# Mutating an antibody Fv against N-acetylmuramoyl-L-alanine amidase

The target is N-acetylmuramoyl-L-alanine amidase from Veillonellaceae: MAIGSLAVLPSLVPTLVRAASNETIVSEPHIVPTNLKFTETLIPRKITNLIIVHHVGGTDRDVSAAEIHQWHLANGWAGIGYHFLIHKNGMIEQGRPLYAIGAHCYGYNQTSVGICSAGDFDISFPTKNQIDSASHLIAYLCQKYGLKPDSRTVLGHRDLNQTECPGQNYYSQLEALRKKTAYFL

The starting Fv, numbered sequentially along each chain: VH: QVQLQESGAELMKPGASVKLSCKTSGYIFKYKIMEWLKQRPGHGLEWVGEINPYNGNTKYNEKFKGRATFTADTSSNMAYMQLSSLTTEDSAIYYCARMDRELDLAITYWGQGTSVTVSS VL: DIVMTQSPSSLSVSAGEKVTLSCKSSQSLAAKIGSYNFLAWYQQKPGQAPKLLIYGASYRYSGVPDRFTGSGSGTDFTLTISSVQAEDLAVYYCQNTRTIPPTFGAGTKLELK

Here is the predicted structure of the unmutated complex.
């Protein structure tokens, strides 16, 4: 008897893990935990189809996730609204837990991950380490959520709201960031 | 348990001013924006405005600007709305409420409401 | 300001019936990208304050029974109660959650026959 089911089965079986085993595997970058306390029970994000980049803005100082957390509490949020904060040396701090709806982009928090880089990129530039960390982190997230990094999926805050965020000096590099991210994948 | 306890019913004459209170418990008062809403039969719900108890910043619906004043006292966990130059159109139930900024402009907790009646 | 129009103004149904309430906005409440819509539904029982049922047009708030389903997009939204129970007698309001001022419909009163 011909192995007609075997031909279909070997095709399915060898490719069972084909997408995961044949594709670039982007390792999770090191993320420093922060143990921040939120004033509300956070709500799970059911669908992720956007990654939105931000700067802190208003100060060019290398602020911490804890400082941003306090600022967001003062503005009535449950705490830090970004999921990640990238320091000027490229260190990634955990912000809001990744499973949760963020508070970083009005109208898009329900379906996005927010990545903030410390600085005011209307007056300074993101560092090479910040760009390297952002591209690695975004590549990891794209792999995790099945996204292709392009102008429909990796956006600046100003693409979606009336704001200057993430600052012109970062925003002008956004296409280069997308290309660098794609290189990991 | 989040609770918003509003003051009792008010009977007012046209031209007077009324001050409504909202006592809060079960959450950290200074970290949440307080909303005020008006409800008249046949007119539904209408946003009057909000106050951030942390810094005292306010926003008012243009329809009430100049007549509504919000204050907050973080030592007593109390929010207040004063409405001046009352007319019969101000007869309504007024709510204090807490918006959840995580859910855009949706309102997650409401006081029981204060009835204000303005009659000549 | 975004005008929210609800229909019908009142509705009488028997227990166990399926009901559909309509809400229309004068401007799109859809997000620029994706499928999110800036629309909330509230239930107000007699003598009580409103209670949040649905946010984002279709997401049930914590503790809301599965019989309540929000749907729709753009300018046309519905709240469906799959099997009405006695405790569902209330006025139902929709709200624009996209813009300041947040605006509400005039409500739909649900009554039992």
């Amino acid at each position: 008897m011909a192995i007609g089911s075997l031909a279909v089965l070997p095709s399915l079986v060898p490719t069972l893990v084909r997408a995961a085993s044949n594709e670039t595997i982007v390792s999770e970058p090191h993320i420093v935990p922060t143990n921040l306390k939120f004033t509300e029970t956070l709500i799970p994000r059911k669908i992720t189809n956007l990654i939105i980049v931000h700067h802190v803005g208003g100060t060019d100082r290398d602020v911490s996730a804890a400082e941003i957390h306090q600022w967001h509490l003062a503005n009535g949020w449950a705490g830090i609204g970004y999921h990640f904060l990238i320091h000027k040396n490229g260190m990634i701090e955990q912000g809001r837990p990744l499973y949760a709806i963020g508070a970083h982009c009005y109208g898009y928090n329900q379906t996005s991950v927010g990545i903030c880089s410390a600085g005011d990129f209307d007056i300074s530039f993101p560092t090479k380490n910040q760009i390297d960390s952002a591209s690695h982190l975004i590549a990891y997230l794209c792999q995790k959520y099945g996204l292709k990094p392009d102008s429909r999926t990796v956006l600046g805050h100003r693409d979606l709201n009336q704001t200057e965020c993430p600052g012109q000096n970062y925003y002008s590099q956004l296409e280069a960031l997308r290309k660098k991210t794609a290189y990991f994948l | 348990q989040v609770q918003l306890q509003e003051s009792g019913a008010e009977l007012m004459k046209p031209g007077a001013s009324v001050k409504l209170s909202c006592k809060t418990s079960g959450y950290i008062f200074k970290y949440k924006i307080m909303e005020w809403l008006k409800q008249r039969p046949g007119h539904g719900l209408e946003w009057v405005g909000e106050i951030n108890p942390y810094n005292g910043n306010t926003k008012y619906n243009e329809k009430f600007k100049g007549r509504a004043t919000f204050t907050a006292d973080t030592s007593s966990n109390m929010a207040y709305m004063q409405l001046s130059s009352l007319t019969t159109e101000d007869s309504a139930i007024y709510y204090c409420a807490r918006m959840d900024r995580e859910l855009d402009l949706a309102i997650t907790y409401w006081g029981q409401g204060t009835s204000v009646t303005v009659s000549s | 300001d975004i005008v929210m129009t609800q229909s019908p103004s009142s509705l009488s149904v028997s227990a166990g019936e399926k009901v559909t309430l309509s809400c229309k906005s004068s401007q799109s409440l859809a997000a620029k990208i994706g499928s999110y819509n800036f629309l909330a539904w509230y239930q107000q029982k007699p003598g009580q304050a409103p209670k949040l049922l649905i946010y984002g047009a279709s997401y049930r708030y914590s503790g809301v029974p599965d019989r309540f389903t929000g749907s729709g997009s753009g300018t046309d939204f519905t709240l469906t109660i799959s099997s009405v129970q006695a405790e569902d007698l209330a006025v139902y309001y929709c709200q624009n959650t996209r813009t300041i001022p947040p605006t509400f419909g005039a409500g739909t009163k649900l009554e039992l026959k």

All structures and binding effects here are computed predictions, not measurements.

## VH R101->F, VH D104->R, VL Y59->F

Together, VH R101->F, VH D104->R and VL Y59->F are predicted to diminish binding sharply. Originally, VH R101 hydrogen-bonds to the backbone of target N75 and rests against G76 and W77, while VH D104 contacts target Y106. Phenylalanine cannot donate that bond, but the mutant has no reliable pose, so the cause stays open.

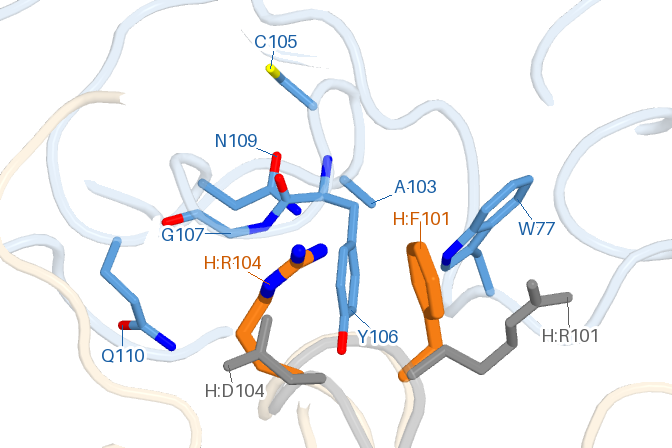
VH R101->F and D104->R overlaid on the earlier pose near target W77 and Y106, with old side chains gray, new ones orange and target residues blue. The close-ups each come from a single predicted structure, whose polar contacts are dashed; the text goes by what most predictions agree on, which may be fewer bonds.

## VH R98->H, VL I33->W, VL T97->V

The predicted effect of VH R98->H, VL I33->W and VL T97->V is strongly negative. VH H98 loses arginine's salt bridge to target E40, and VL V97 loses the backbone hydrogen bond to target Y106. These losses plausibly outweigh the contacts VL W33 makes with target Y108, D159 and L160.

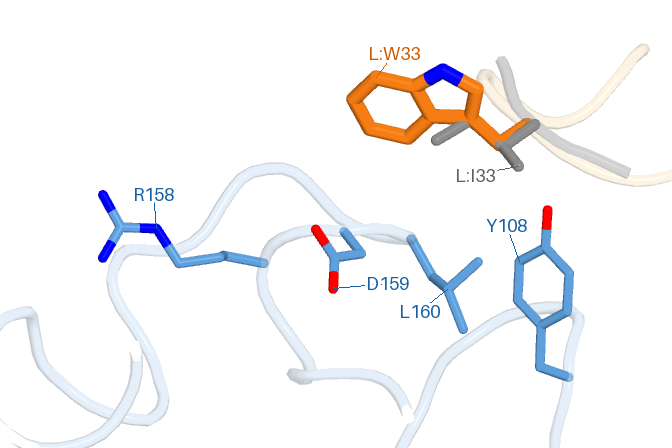
VL I33->W near target Y108, D159 and L160, with the old binder overlaid on the new pose.

## VL A31->E, VL G34->E

With VL A31->E and G34->E, predicted binding is essentially unchanged. VL residue 31 trades contact with target Y108 for glancing ones around L160, and VL residue 34 stays free of the target. Neither carboxylate finds a steady partner, and the starting design remains the current lead.

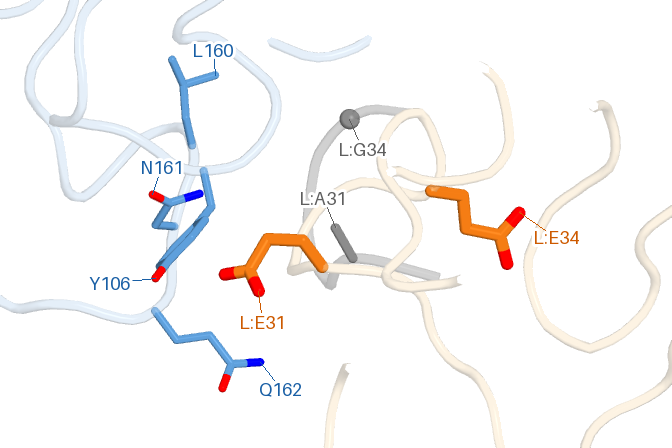
VL A31->E and G34->E near target Y106 and L160 to Q162, with the old binder overlaid on the new pose.

## VH Y54->R

On its own, VH Y54->R is predicted to diminish binding greatly. The CDR-H2 tyrosine lies against target A74, and without it the complex cannot be placed reliably. A flat ring probably suits this small nonpolar patch better than a flexible, charged chain.

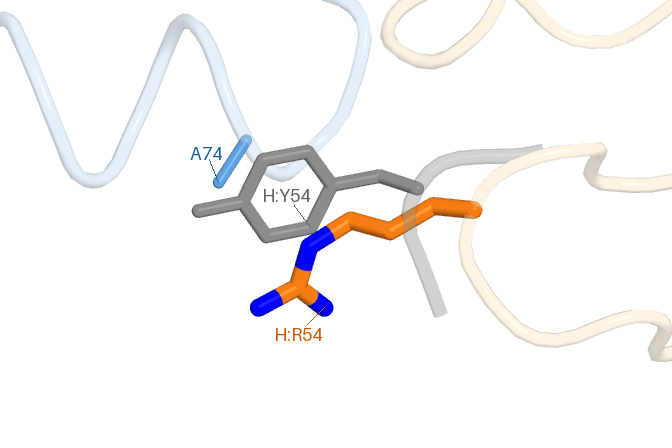
VH Y54->R beside target A74.

## VH Y31->L, VH R98->H, VH D104->G

For VH Y31->L, R98->H and D104->G, the predicted effect is heavily negative. The original residues engage target L73, E40 and Y106, respectively, and the mutant's pose is too uncertain to interpret. Both mutants carrying VH H98 fare badly, which hints that the salt bridge matters without isolating it.

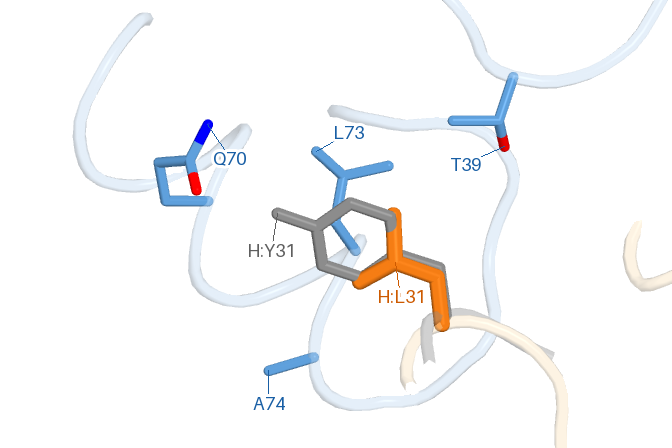
VH Y31->L overlaid on the earlier pose near target T39, L73 and A74.

## VH R101->K

VH R101->K is predicted to boost binding. Lysine keeps the hydrogen bond to the backbone of target N75 and the contacts with G76 and W77, and now also bonds to the N75 side chain. Its compact amine seems to fit this helix end better than arginine's broad guanidinium. This mutant becomes the current lead.

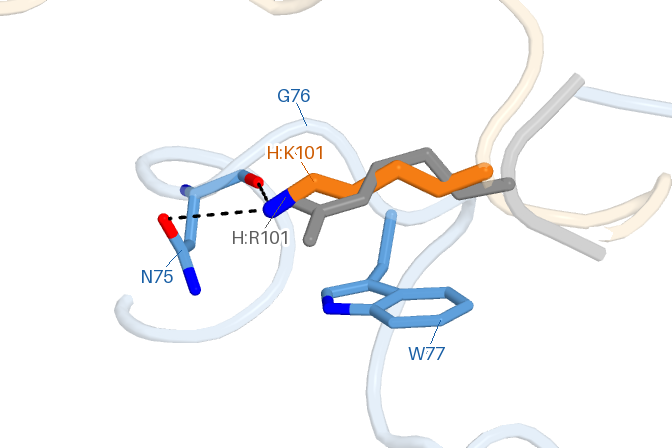
VH R101->K beside target N75, G76 and W77.

## VH Y31->F, VL F38->Y, VL Y55->G

Combining VH Y31->F, VL F38->Y and VL Y55->G has a large negative predicted effect. VH residue 31 keeps target L73 but swaps A74 for T39, and VL residue 38 keeps target Y106 but loses G107. Framework residue VL Y55 only grazes target I43 and Q110, yet removing its ring may leave neighboring loops unsupported. The contacts single out no cause.

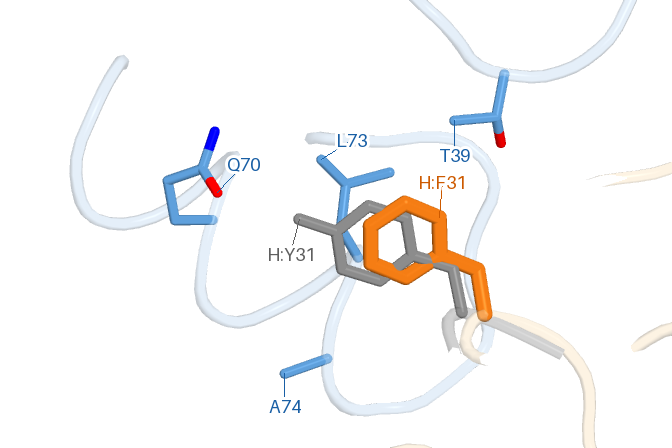
VH Y31->F near target T39, L73 and A74.

## VH Y54->R, VH E102->T, VL I33->V

VH Y54->R, VH E102->T and VL I33->V are predicted to diminish binding severely, leaving no dependable pose. Threonine cannot reproduce the salt bridge from VH E102 to target R96, and valine offers target L160 less surface. However, VH Y54->R fares badly alone and could account for the result.

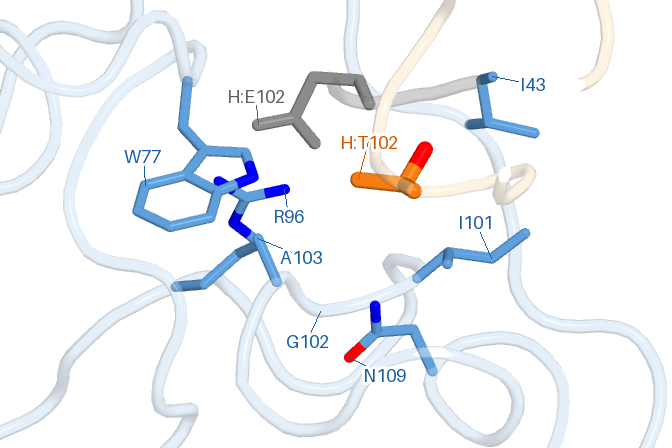
VH E102->T near target W77, R96 and A103.

## VH I33->F, VH E102->D

The predicted effect of VH I33->F with E102->D is positive. In the current lead VH I33 has no steady contact, whereas phenylalanine reaches target N75 and G76. The shorter VH D102 gives up target W77 but retains the R96 salt bridge and the hydrogen bond to the A78 backbone. Either mutation could supply the gain, and both are carried forward.

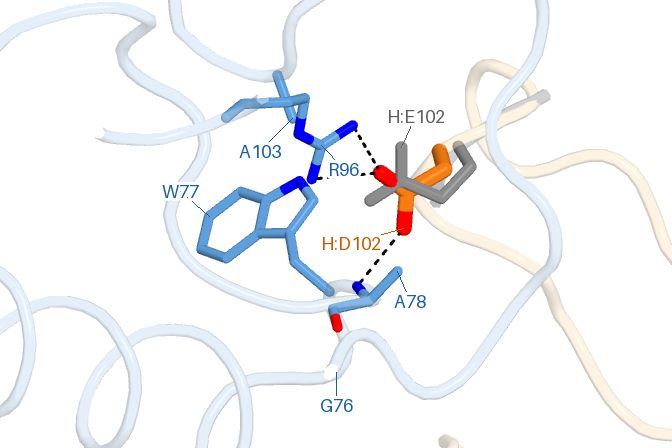
VH E102->D near target W77, A78 and R96.

## VH D104->E, VH L105->R, VL S35->P

As a set, VH D104->E, VH L105->R and VL S35->P are predicted to boost binding. Where aspartate merely rests against target Y106, VH E104 adds hydrogen bonds from its own backbone to Y106, and to the G107 backbone and N109. VH R105 contacts target Y106 as leucine did, and VL P35 stays off the target. Glutamate's extra reach is a plausible but untested explanation. All three enter the current lead.

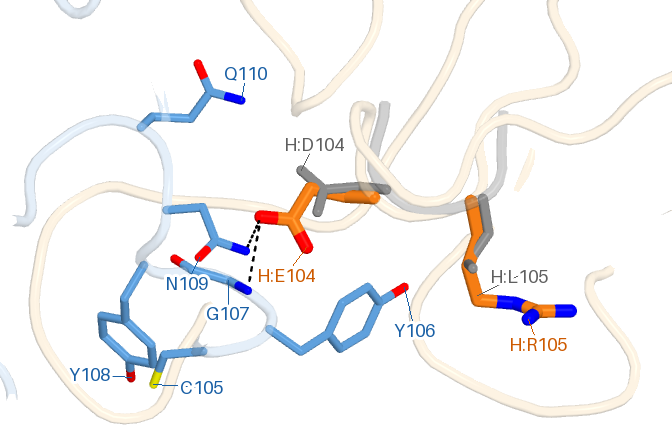
VH D104->E and L105->R along target C105 to Q110.

## VH D102->V, VH E104->P

VH D102->V plus E104->P gives a strongly negative predicted effect. Valine touches target I101 and A103 but forfeits the R96 salt bridge and A78 hydrogen bond. Proline, lacking both a backbone NH and a carboxylate, keeps only packing against target Y106. VH K101 also loses its bonds to target N75, suggesting that the disruption spreads along CDR-H3.

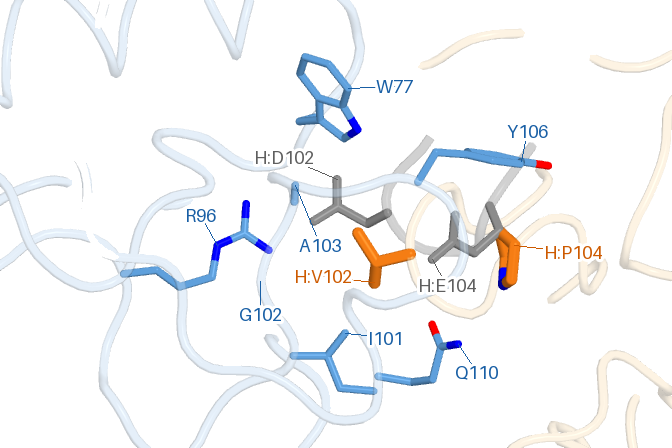
VH D102->V and E104->P near target R96, I101, A103 and Y106.

## VH D102->E, VL R98->N, VL I100->E

VH D102->E, VL R98->N and VL I100->E are predicted to diminish binding. Glutamate preserves the links to target R96 and A78, and the mutated VL positions make little or no contact before or after. Elsewhere, VH L103 leaves target I43 and VL K32 loses its bond to the target D159 backbone, so the cost may be indirect.

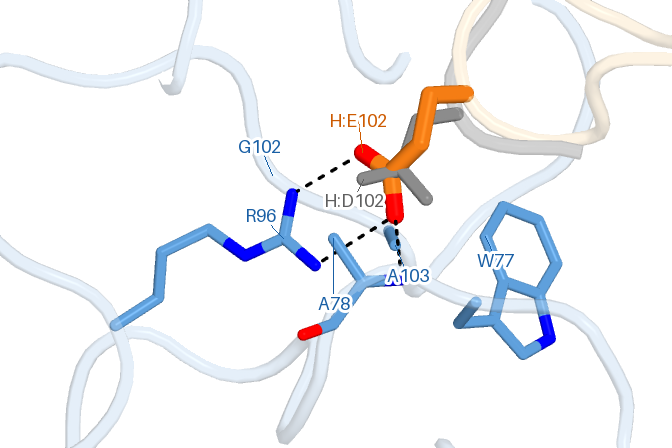
VH D102->E near target W77, A78 and R96.

## VH D102->Q

The predicted effect of VH D102->Q alone is large and negative. Glutamine touches target W77 and hydrogen-bonds to R96, but the salt bridge and the A78 backbone bond are gone. A neutral amide apparently cannot stand in for the carboxylate here.

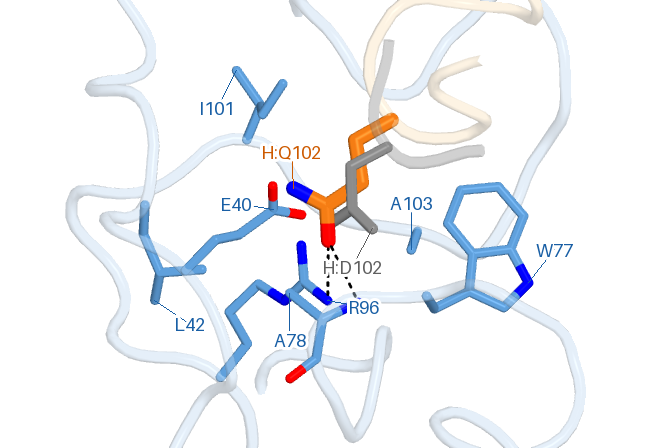
VH D102->Q near target W77, A78 and R96.

## VH K101->R, VH D102->E, VL P102->L

Predicted binding falls steeply with VH K101->R, VH D102->E and VL P102->L. Arginine gains a hydrogen bond to target Y106 but loses the one to the N75 side chain, consistent with the earlier preference for lysine. VH E102 keeps aspartate's contacts, though VH L103 again leaves target I43. VL residue 102 makes no steady contact, but losing proline could reshape CDR-L3.

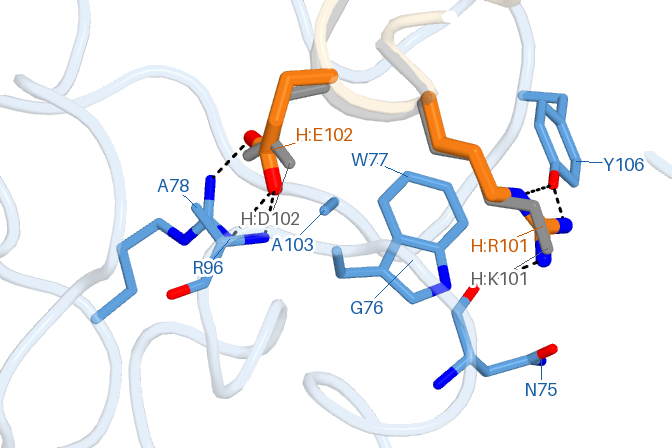
VH K101->R and D102->E near target N75, A78, R96 and Y106.

## VH R98->I, VH K101->E

VH R98->I with K101->E is predicted to diminish binding drastically, and no trustworthy pose emerges. Isoleucine cannot form a salt bridge with target E40, and glutamate cannot donate lysine's hydrogen bonds to target N75. Either loss could be responsible.

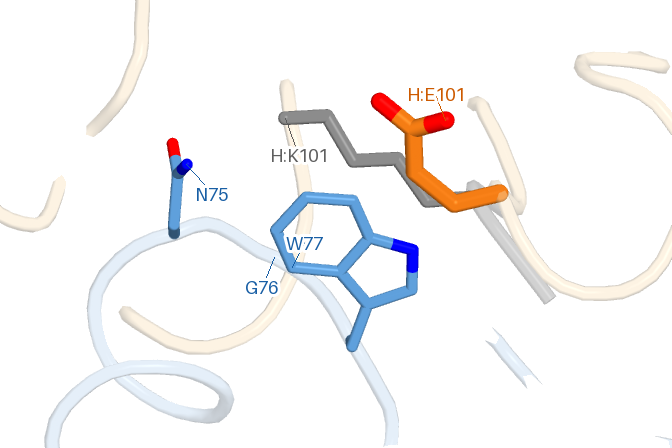
VH K101->E overlaid on the earlier pose near target N75, G76 and W77.

## What the predictions favor

The best design carries VH I33->F, R101->K, E102->D, D104->E and L105->R, plus VL S35->P. Its interface is confidently modelled, and its predicted binding is far better than that of the starting design.

Final sequence: VH: QVQLQESGAELMKPGASVKLSCKTSGYIFKYKFMEWLKQRPGHGLEWVGEINPYNGNTKYNEKFKGRATFTADTSSNMAYMQLSSLTTEDSAIYYCARMDKDLERAITYWGQGTSVTVSS VL: DIVMTQSPSSLSVSAGEKVTLSCKSSQSLAAKIGPYNFLAWYQQKPGQAPKLLIYGASYRYSGVPDRFTGSGSGTDFTLTISSVQAEDLAVYYCQNTRTIPPTFGAGTKLELK

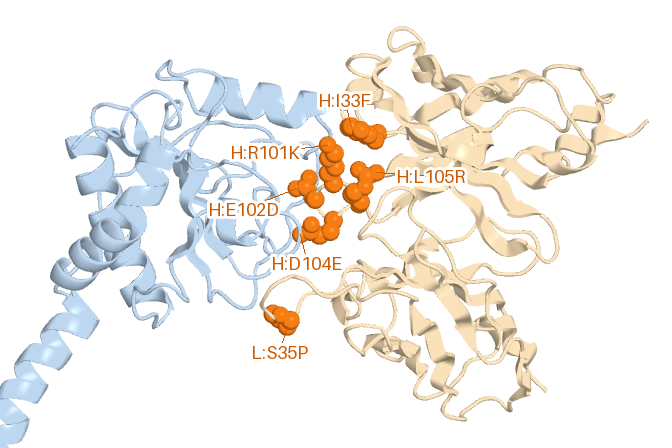
The final complex, with the target pale blue, the binder pale orange and side chains that differ from the start as orange spheres.

Single mutations give the clearest guidance. The predictions favor lysine at VH 101 to donate hydrogen bonds to target N75, a carboxylate at VH 102 for target R96 and the A78 backbone, and tyrosine at VH 54 against target A74.

Combined mutants give more tentative support to aspartate over glutamate at VH 102, arginine at VH 98 opposite target E40, phenylalanine at VH 33 over target N75 and G76, and glutamate at VH 104 along target Y106 to N109. The favored design also keeps VL F38 and T97 against target Y106, and VL K32 and I33 bonded through their backbones to target Y108.

The predictions argue against neutralizing the charges at VH 98 and 102, removing the hydrogen-bond donor at VH 101, or placing arginine at VH 54 or proline at VH 104. Adding acidic side chains at VL 31 and 34 brings no predicted benefit.